# Designing a minibinder against ferredoxin

The target is ferredoxin.

Target sequence: MGLKVRVDQDTCTACELCYDRIPEVFKDIGDGIADVVKVDIEDGDERWMNVPEDLADDVQEVADECPSGSIIVEEE

Starting binder sequence: SRKKRRLKEKIIKKAKDVIDYLKNEKDDDASRRMAKRLYKFVDMVENGGDYSVKMLELMDRHAEFLMDKYMPQ

Predicted complex (target, then binder):
């Protein structure tokens, strides 16, 4: 039972928090817009990364703190 | 509540000021794309949910950050 994460790049307003705090999961793809560092699951247009278990709490925390609500965390 | 309403108004005004600057004073694709994202941000603040005061304060700080990032002093 694990988590997957994606970034909604249409709403991301470049807060810089996620990839500053968790560079293992998130990266800046230009102009501060975030993406996941790798894609483990593609579901239509949604590009998901499996969240390493030791980073699950950190990923959920940055998702909760994203001011634009652009970091989406779900169970696999 | 009256505090939440005032916070939303502050957030929306700051975000709209950034949108106006990006549309009127910048002429590149990155600025146009960010303006579109900020329209969605404004809509989310206005219509998206019953946010806590703590979350609205975070959004307000983010709106201020965006002003500092994009607009001249």
């Amino acid at each position: 039972m694990g988590l997957k994460v994606r970034v909604d790049q249409d709403t991301c307003t470049a807060c810089e928090l996620c990839y500053d705090r968790i560079p293992e999961v998130f990266k800046d793809i230009g102009d501060g817009i975030a993406d996941v560092v790798k894609v483990d699951i593609e579901d239509g247009d949604e590009r998901w990364m499996n969240v390493p278990e030791d980073l699950a709490d950190d990923v959920q925390e940055v998702a909760d703190e994203c001011p634009s609500g652009s970091i989406i965390v779900e169970e696999e | 509540s009256r505090k939440k309403r005032r916070l939303k108004e502050k957030i929306i005004k700051k975000a709209k000021d950034v949108i106006d600057y990006l549309k009127n004073e910048k002429d590149d694709d990155a600025s146009r794309r960010m303006a579109k994202r900020l329209y969605k941000f404004v809509d989310m603040v206005e219509n998206g949910g019953d946010y806590s005061v703590k979350m609205l304060e975070l959004m307000d700080r983010h709106a201020e950050f965006l002003m500092d990032k994009y607009m001249p002093q």

All structures and binding effects described here are computed predictions, and none has been tested by experiment.

## 1. R37E and K69A

Binder Arg37 hydrogen-bonds to the backbone of target Gln9 and Cys12 and rests against Asp10 and Ile33. Binder Lys69 forms a salt bridge with target Glu16. How does the R37E, K69A mutant compare with the starting design on predicted binding?

It falls far behind, and the starting design remains the incumbent, the best so far. No reliable bound arrangement emerges. Removing positive charges and placing a carboxylate near target Asp10 probably suits this acidic surface poorly.

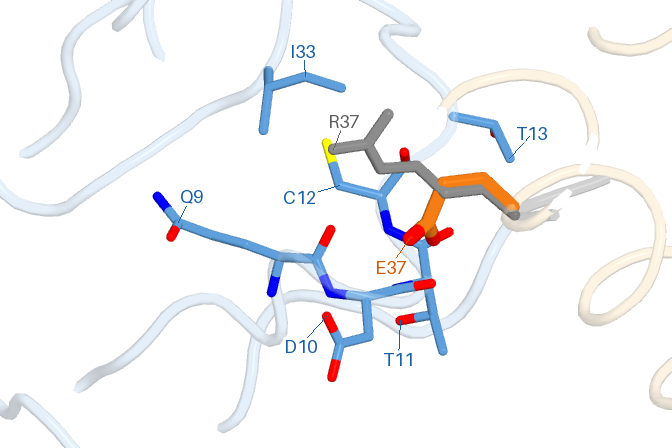
R37E laid onto the earlier design's pose near target Gln9, Asp10, Cys12 and Ile33, with the old side chain gray, the new one orange and target residues blue. Throughout, dashed lines are the polar contacts of just the one model drawn; the text goes by what most predictions agree on, which may be fewer bonds.

## 2. L38Y, L66F and Y70F

Binder Leu38 sits against target Thr13, which binder Leu66 only grazes. Binder Tyr70 brushes target Asp31. Are L38Y, L66F and Y70F predicted to strengthen binding?

No, modeled binding gets much weaker, and the changes are dropped. The mutant cannot be placed on the target with confidence. Aromatic rings may be too bulky for the space the leucines occupy around target Thr13.

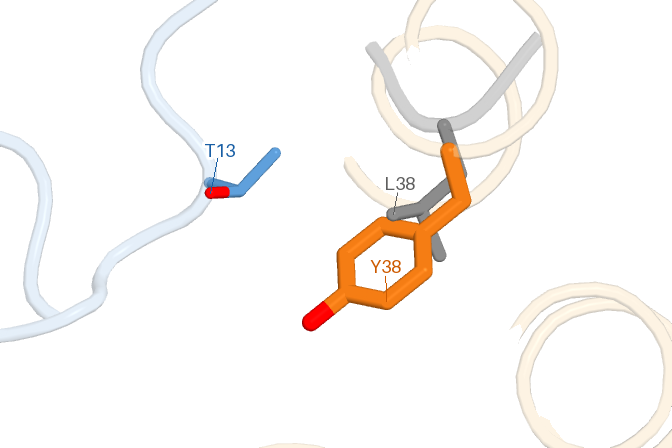
L38Y beside target Thr13.

## 3. Y39R, L58I and M59Q

In the binder, Tyr39 has no steady contact with ferredoxin, Leu58 lies against target Glu65, and Met59 just reaches target Pro67. How is predicted binding affected by Y39R, L58I and M59Q?

Positively, and all three changes enter the incumbent. Binder Gln59 packs against target Pro67 and hydrogen-bonds to its backbone. Binder Ile58 only skims target Glu65 and Pro67, while Arg39 stays uninvolved. Binder Phe41 gains contact with target Pro67, and binder Met55 with target Glu65. Glutamine's amide donates a hydrogen bond that methionine cannot, a plausible contribution, though it is not tested alone.

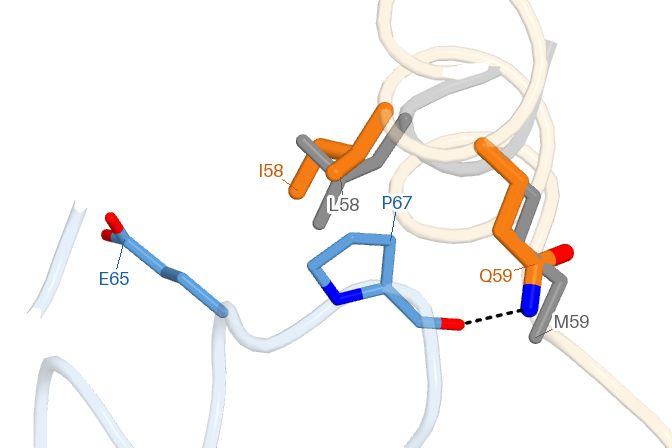
L58I and M59Q with target Glu65 and Pro67.

## 4. Q59V and L66E

Binder Gln59 now bonds to the backbone of target Pro67, and binder Leu66 lightly touches target Thr13. True or false: compared with the incumbent, Q59V and L66E alter predicted binding very little?

False; predicted binding deteriorates sharply, and the incumbent stands. The modeled complex is too uncertain to show contacts. Valine's side chain cannot hydrogen-bond, and glutamate puts a charge where a hydrophobic residue was, so either could be responsible.

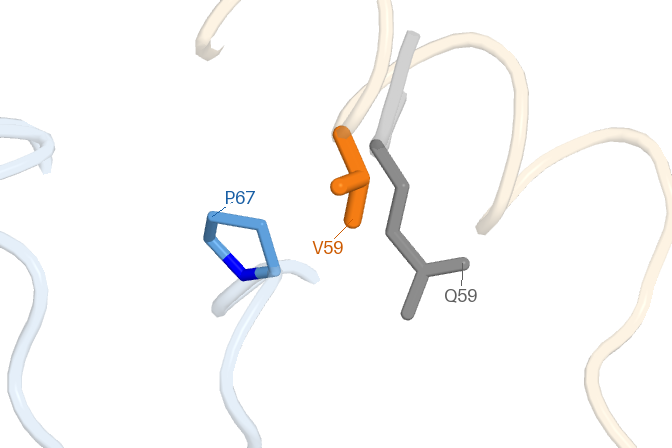
Q59V laid onto the earlier design's pose beside target Pro67.

## 5. A15T, G49E and K54R

The binder's Ala15 in helix 1, Gly49 in a loop and Lys54 in helix 3 all lack lasting contact with the target. Do A15T, G49E and K54R raise predicted binding?

They do, and this mutant becomes the incumbent. Binder Arg54 forms a salt bridge with Glu65 on a target helix, while binder Thr15 and Glu49 remain outside the interface. Arginine's longer reach and broad charged tip may engage the carboxylate more readily than lysine does, although the other changes could help indirectly.

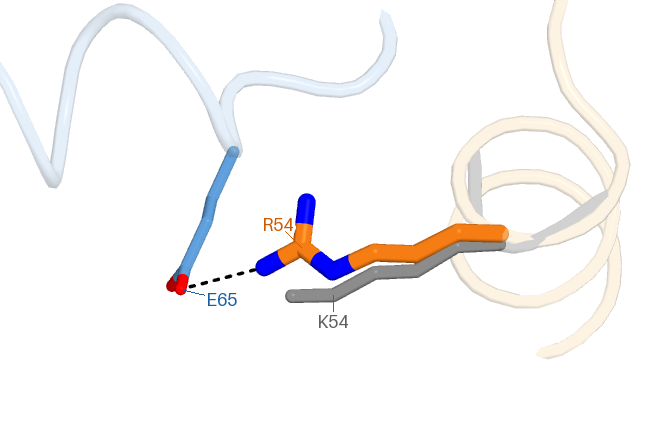
K54R beside target Glu65.

## 6. K16L, D29P and F65K

Binder Phe65 leans on target Glu16, whereas binder Lys16 and Asp29 have no regular partner on the target. Is predicted binding up, down or flat after K16L, D29P and F65K?

Far down, so none is kept. None of the new residues holds a target contact. Despite its complementary charge, binder Lys65 does not pair with target Glu16, suggesting that the ring's flat surface matters more here. Proline might also disturb the binder's helix 2.

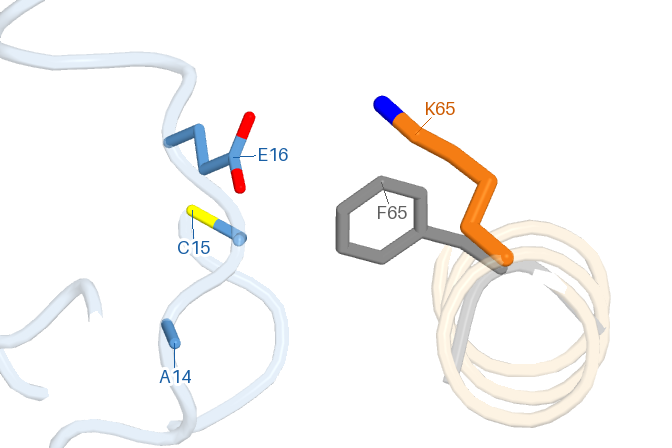
F65K with target Ala14, Cys15 and Glu16.

## 7. R33Q, L38V and Q59E

Binder Arg33 grazes target Asp31, binder Leu38 meets target Thr13, and binder Gln59 bonds to the backbone of target Pro67. How does the R33Q, L38V, Q59E mutant stack up against the incumbent on predicted binding?

It lands far behind and is set aside. Binder Gln33 loses touch with the target, and Val38 scarcely reaches target Thr13. Binder Glu59 still lies against target Pro67 but loses the hydrogen bond, presumably because a carboxylate has no hydrogen to donate. Binder Met55 also leaves target Glu65, and binder His62 loses its bond to the backbone of target Thr13.

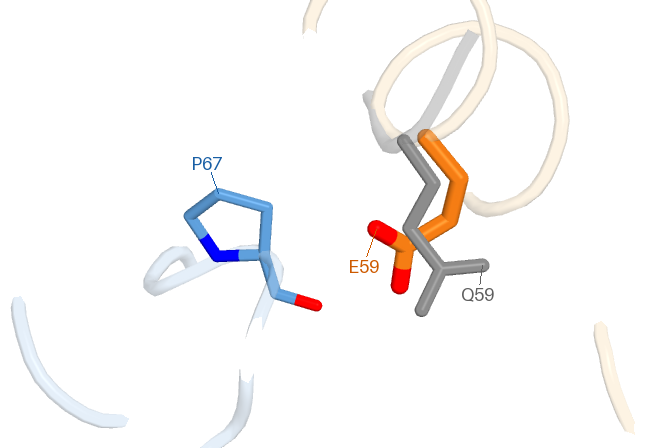
Q59E beside target Pro67.

## 8. F41Q, K69Q and Y70M

Binder Phe41 covers target Thr13, Pro67 and Ser68. Binder Lys69 pairs with target Glu16, and binder Tyr70 skims target Ala14 and Asp31. Do F41Q, K69Q and Y70M strengthen modeled binding?

No, it is predicted to weaken greatly, and the incumbent stays. Binder Gln41 hydrogen-bonds to the backbone of target Pro67, but binder Gln69 and Met70 make no steady contact. The new bond apparently cannot make up for the combined loss of aromatic packing and the salt bridge.

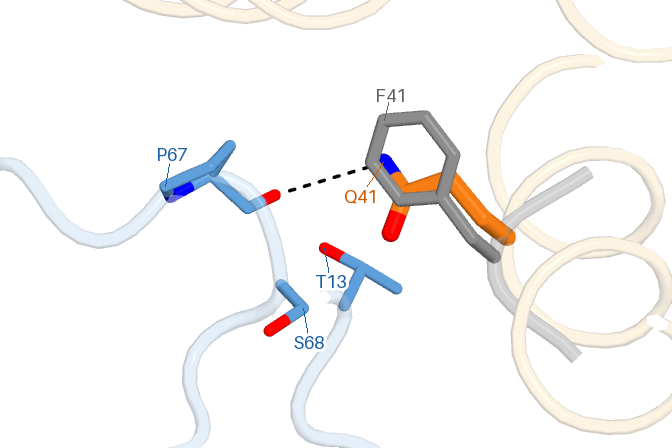
F41Q with target Thr13, Pro67 and Ser68.

## 9. A30S and M44L

Binder Ala30 makes only glancing contact with target Asp31, as does binder Met44 with target Ser68. How is computed binding affected by A30S and M44L?

Hardly at all, and neither change is carried forward. Binder Ser30 hydrogen-bonds to target Asp31, and binder Leu44 settles against target Ser68. The added contacts bring no clear gain, perhaps in part because an exposed hydrogen bond merely replaces one with water.

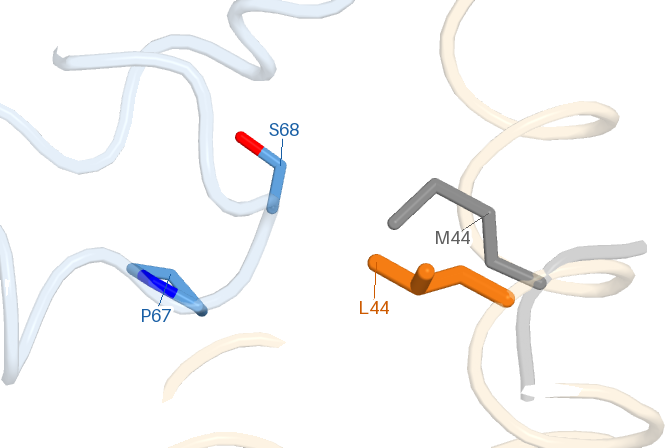
M44L with target Pro67 and Ser68.

## 10. A30I and Y51T

Binder Ala30 still only grazes target Asp31, and Tyr51, in a binder loop, has no stable target contact. True or false: A30I and Y51T make little difference to predicted binding?

False; predicted binding improves, and both changes join the incumbent. Binder Ile30 packs against target Asp31, while binder Thr51 remains uninvolved. Binder Ile58 also sits more firmly on target Pro67. The larger side chain at position 30 may fill a gap, though an indirect effect of Y51T is possible.

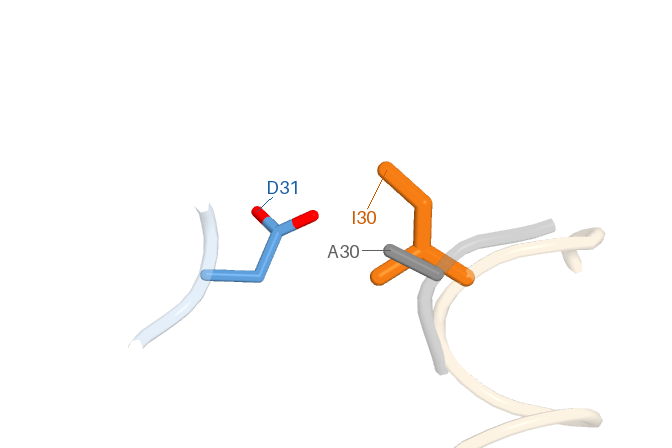
A30I beside target Asp31.

## 11. R54K and M55N

Binder Arg54 and Met55 both engage target Glu65, through a salt bridge and packing respectively. Do R54K and M55N raise predicted binding?

They don't; they lower it, and the incumbent is retained. Neither new residue keeps hold of the target. Lysine preserves the charge but, as in the starting design, forms no bridge, which suggests that arginine's reach or shape matters. The lost methionine packing may contribute too.

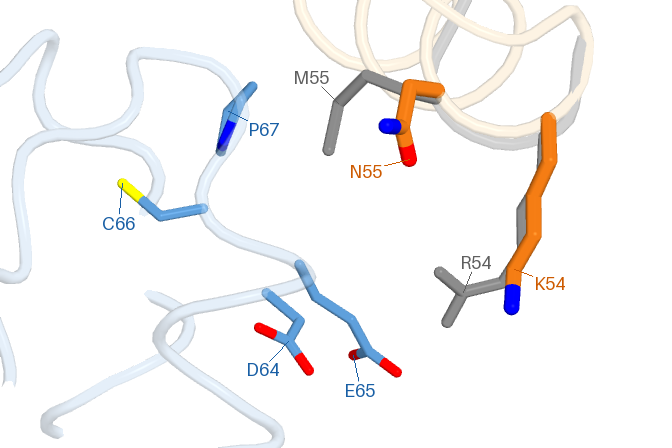
R54K and M55N with target Asp64, Glu65, Cys66 and Pro67.

## 12. R37Y, R54I and F65L

Binder Arg37 bonds to the backbone of target Gln9 and contacts Asp10 and Ile33. Binder Arg54 bridges to target Glu65, and binder Phe65 lies across target Cys15 and Glu16. Does predicted binding go up, go down or stay flat with R37Y, R54I and F65L?

It goes steeply down, and the mutant is discarded. No trustworthy placement is found. Losing both arginines probably reduces attraction to the acidic target, and leucine offers less surface than phenylalanine, but the effects cannot be separated.

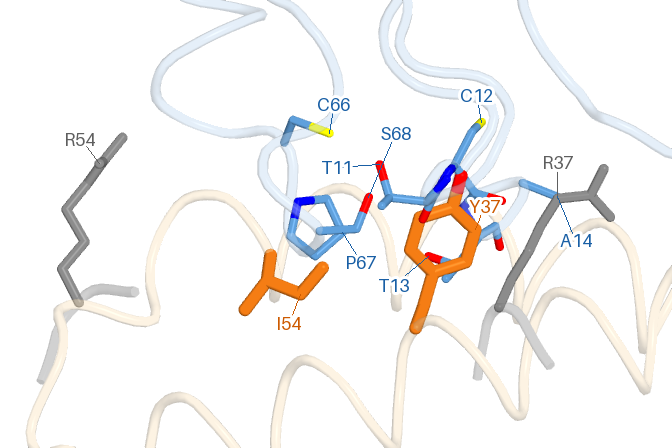
R37Y and R54I laid onto the earlier design's pose near target Thr11 to Ala14 and Cys66 to Ser68.

## 13. Q59Y and F65I

Binder Gln59 holds target Pro67 through packing and a backbone hydrogen bond, while binder Phe65 covers target Cys15 and Glu16. Where does the Q59Y, F65I mutant stand against the incumbent on predicted binding?

Far behind, so the incumbent continues. The mutant's position on the target is uncertain. Tyrosine may be too large to reproduce glutamine's bond, and branched isoleucine may be a poor substitute for a flat ring.

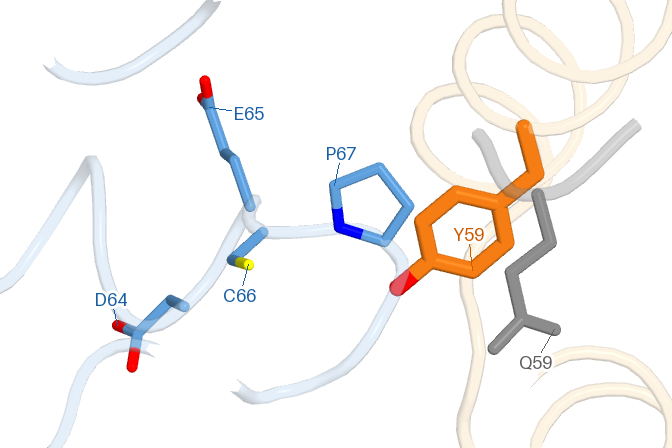
Q59Y with target Asp64, Glu65, Cys66 and Pro67.

## 14. R37K and K40E

Binder Arg37 engages target Gln9, Asp10 and Ile33, and binder Lys40 brushes target Asp10 and Thr11. Are R37K and K40E expected to strengthen binding?

No, computed binding is much weaker, and both are rejected. Binder Lys37 keeps the backbone bond to target Gln9 and the contact with Ile33, but no longer packs against Asp10, which binder Glu40 grazes. Binder Met44 and Met55 lose their packing on target Ser68 and Glu65. Poorer fit and charge repulsion near target Asp10 may together shift the binder.

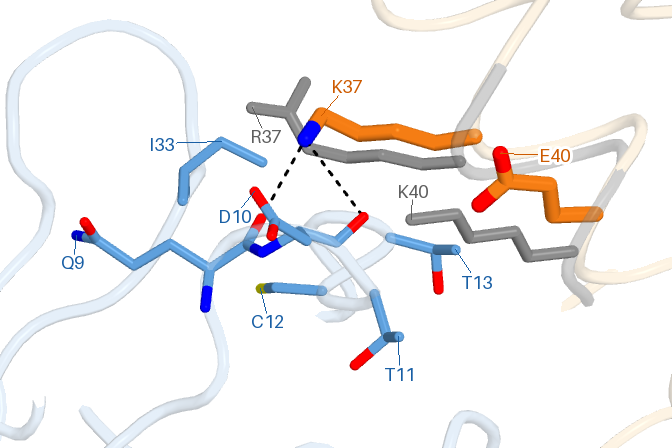
R37K and K40E with target Gln9 to Thr13 and Ile33.

## 15. M34I, R54K and F65V

Binder Met34 rests on target Thr13, binder Arg54 pairs with target Glu65, and binder Phe65 meets target Cys15 and Glu16. How do M34I, R54K and F65V affect predicted binding?

Very negatively, and the incumbent is unchanged. All three positions lose steady contact with the target. Each replacement resembles the original in charge or hydrophobicity but is shorter, so insufficient reach is a likely explanation.

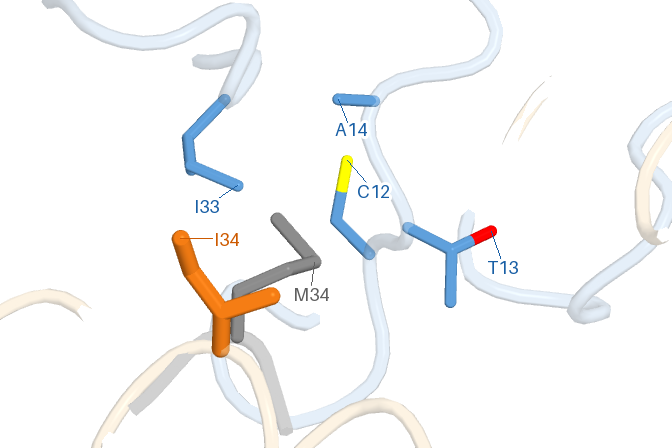
M34I with target Cys12, Thr13, Ala14 and Ile33.

## 16. L38T, K40Y and I58K

Binder Leu38 contacts target Thr13, binder Lys40 skims target Asp10 and Thr11, and binder Ile58 sits against target Glu65 and Pro67. True or false: L38T, K40Y and I58K leave predicted binding nearly unchanged?

False; predicted binding deteriorates greatly, and the changes are not kept. Binder Tyr40 gains packing on target Thr11, but binder Thr38 and Lys58 retain only faint contacts, and binder Met55 leaves target Glu65. The lost hydrophobic packing probably outweighs the new contact.

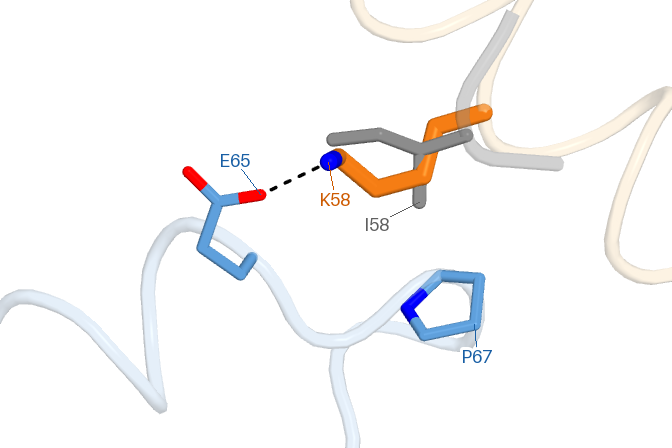
I58K with target Glu65 and Pro67.

## The final design

Mutant 10 is the best overall and is predicted to bind far better than the starting design. It carries A15T, A30I, Y39R, G49E, Y51T, K54R, L58I and M59Q.

Final sequence: SRKKRRLKEKIIKKTKDVIDYLKNEKDDDISRRMAKRLRKFVDMVENGEDTSVRMLEIQDRHAEFLMDKYMPQ

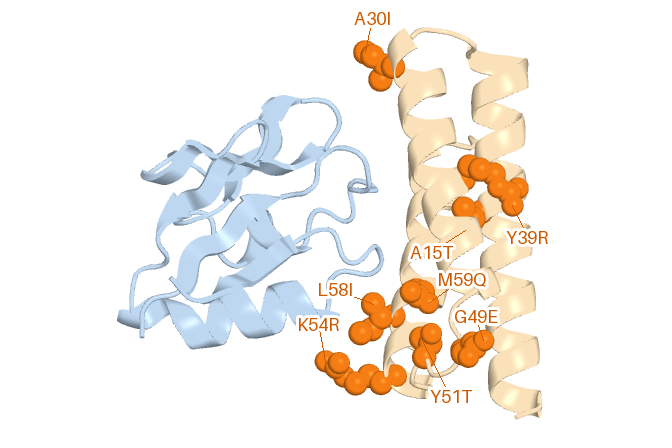
The final complex, with the target pale blue, the binder pale orange and the side chains that differ from the start as orange spheres.

## What the predictions favor

The predictions favor close packing by binder helices 2 and 3 around target Thr13 and Pro67. Sizable hydrophobic side chains provide it: the binder's Met34, Leu38, Phe41 and Ile58. Nearby, binder Phe65 lays a ring across target Cys15 and Glu16, while binder Ile30, Met44 and Met55 meet target Asp31, Ser68 and Glu65 respectively.

They also favor hydrogen bonds to the backbone of the target's loops, from binder Arg37 to target Gln9, binder Gln59 to target Pro67, and binder His62, which is never varied, to target Thr13. Long, positive side chains complete the interface, with binder Arg54 reaching target Glu65 and binder Lys69 reaching target Glu16.

Every mutant combines changes, so lessons about single positions remain inferences. In the binder, the predictions argue against acidic residues at 37, 40, 59 and 66, lysine in place of arginine at 37 or 54, shorter side chains at 34 or 55, smaller or bulkier ones at 38, a charge at 58, and loss of the aromatic ring at 41 or 65.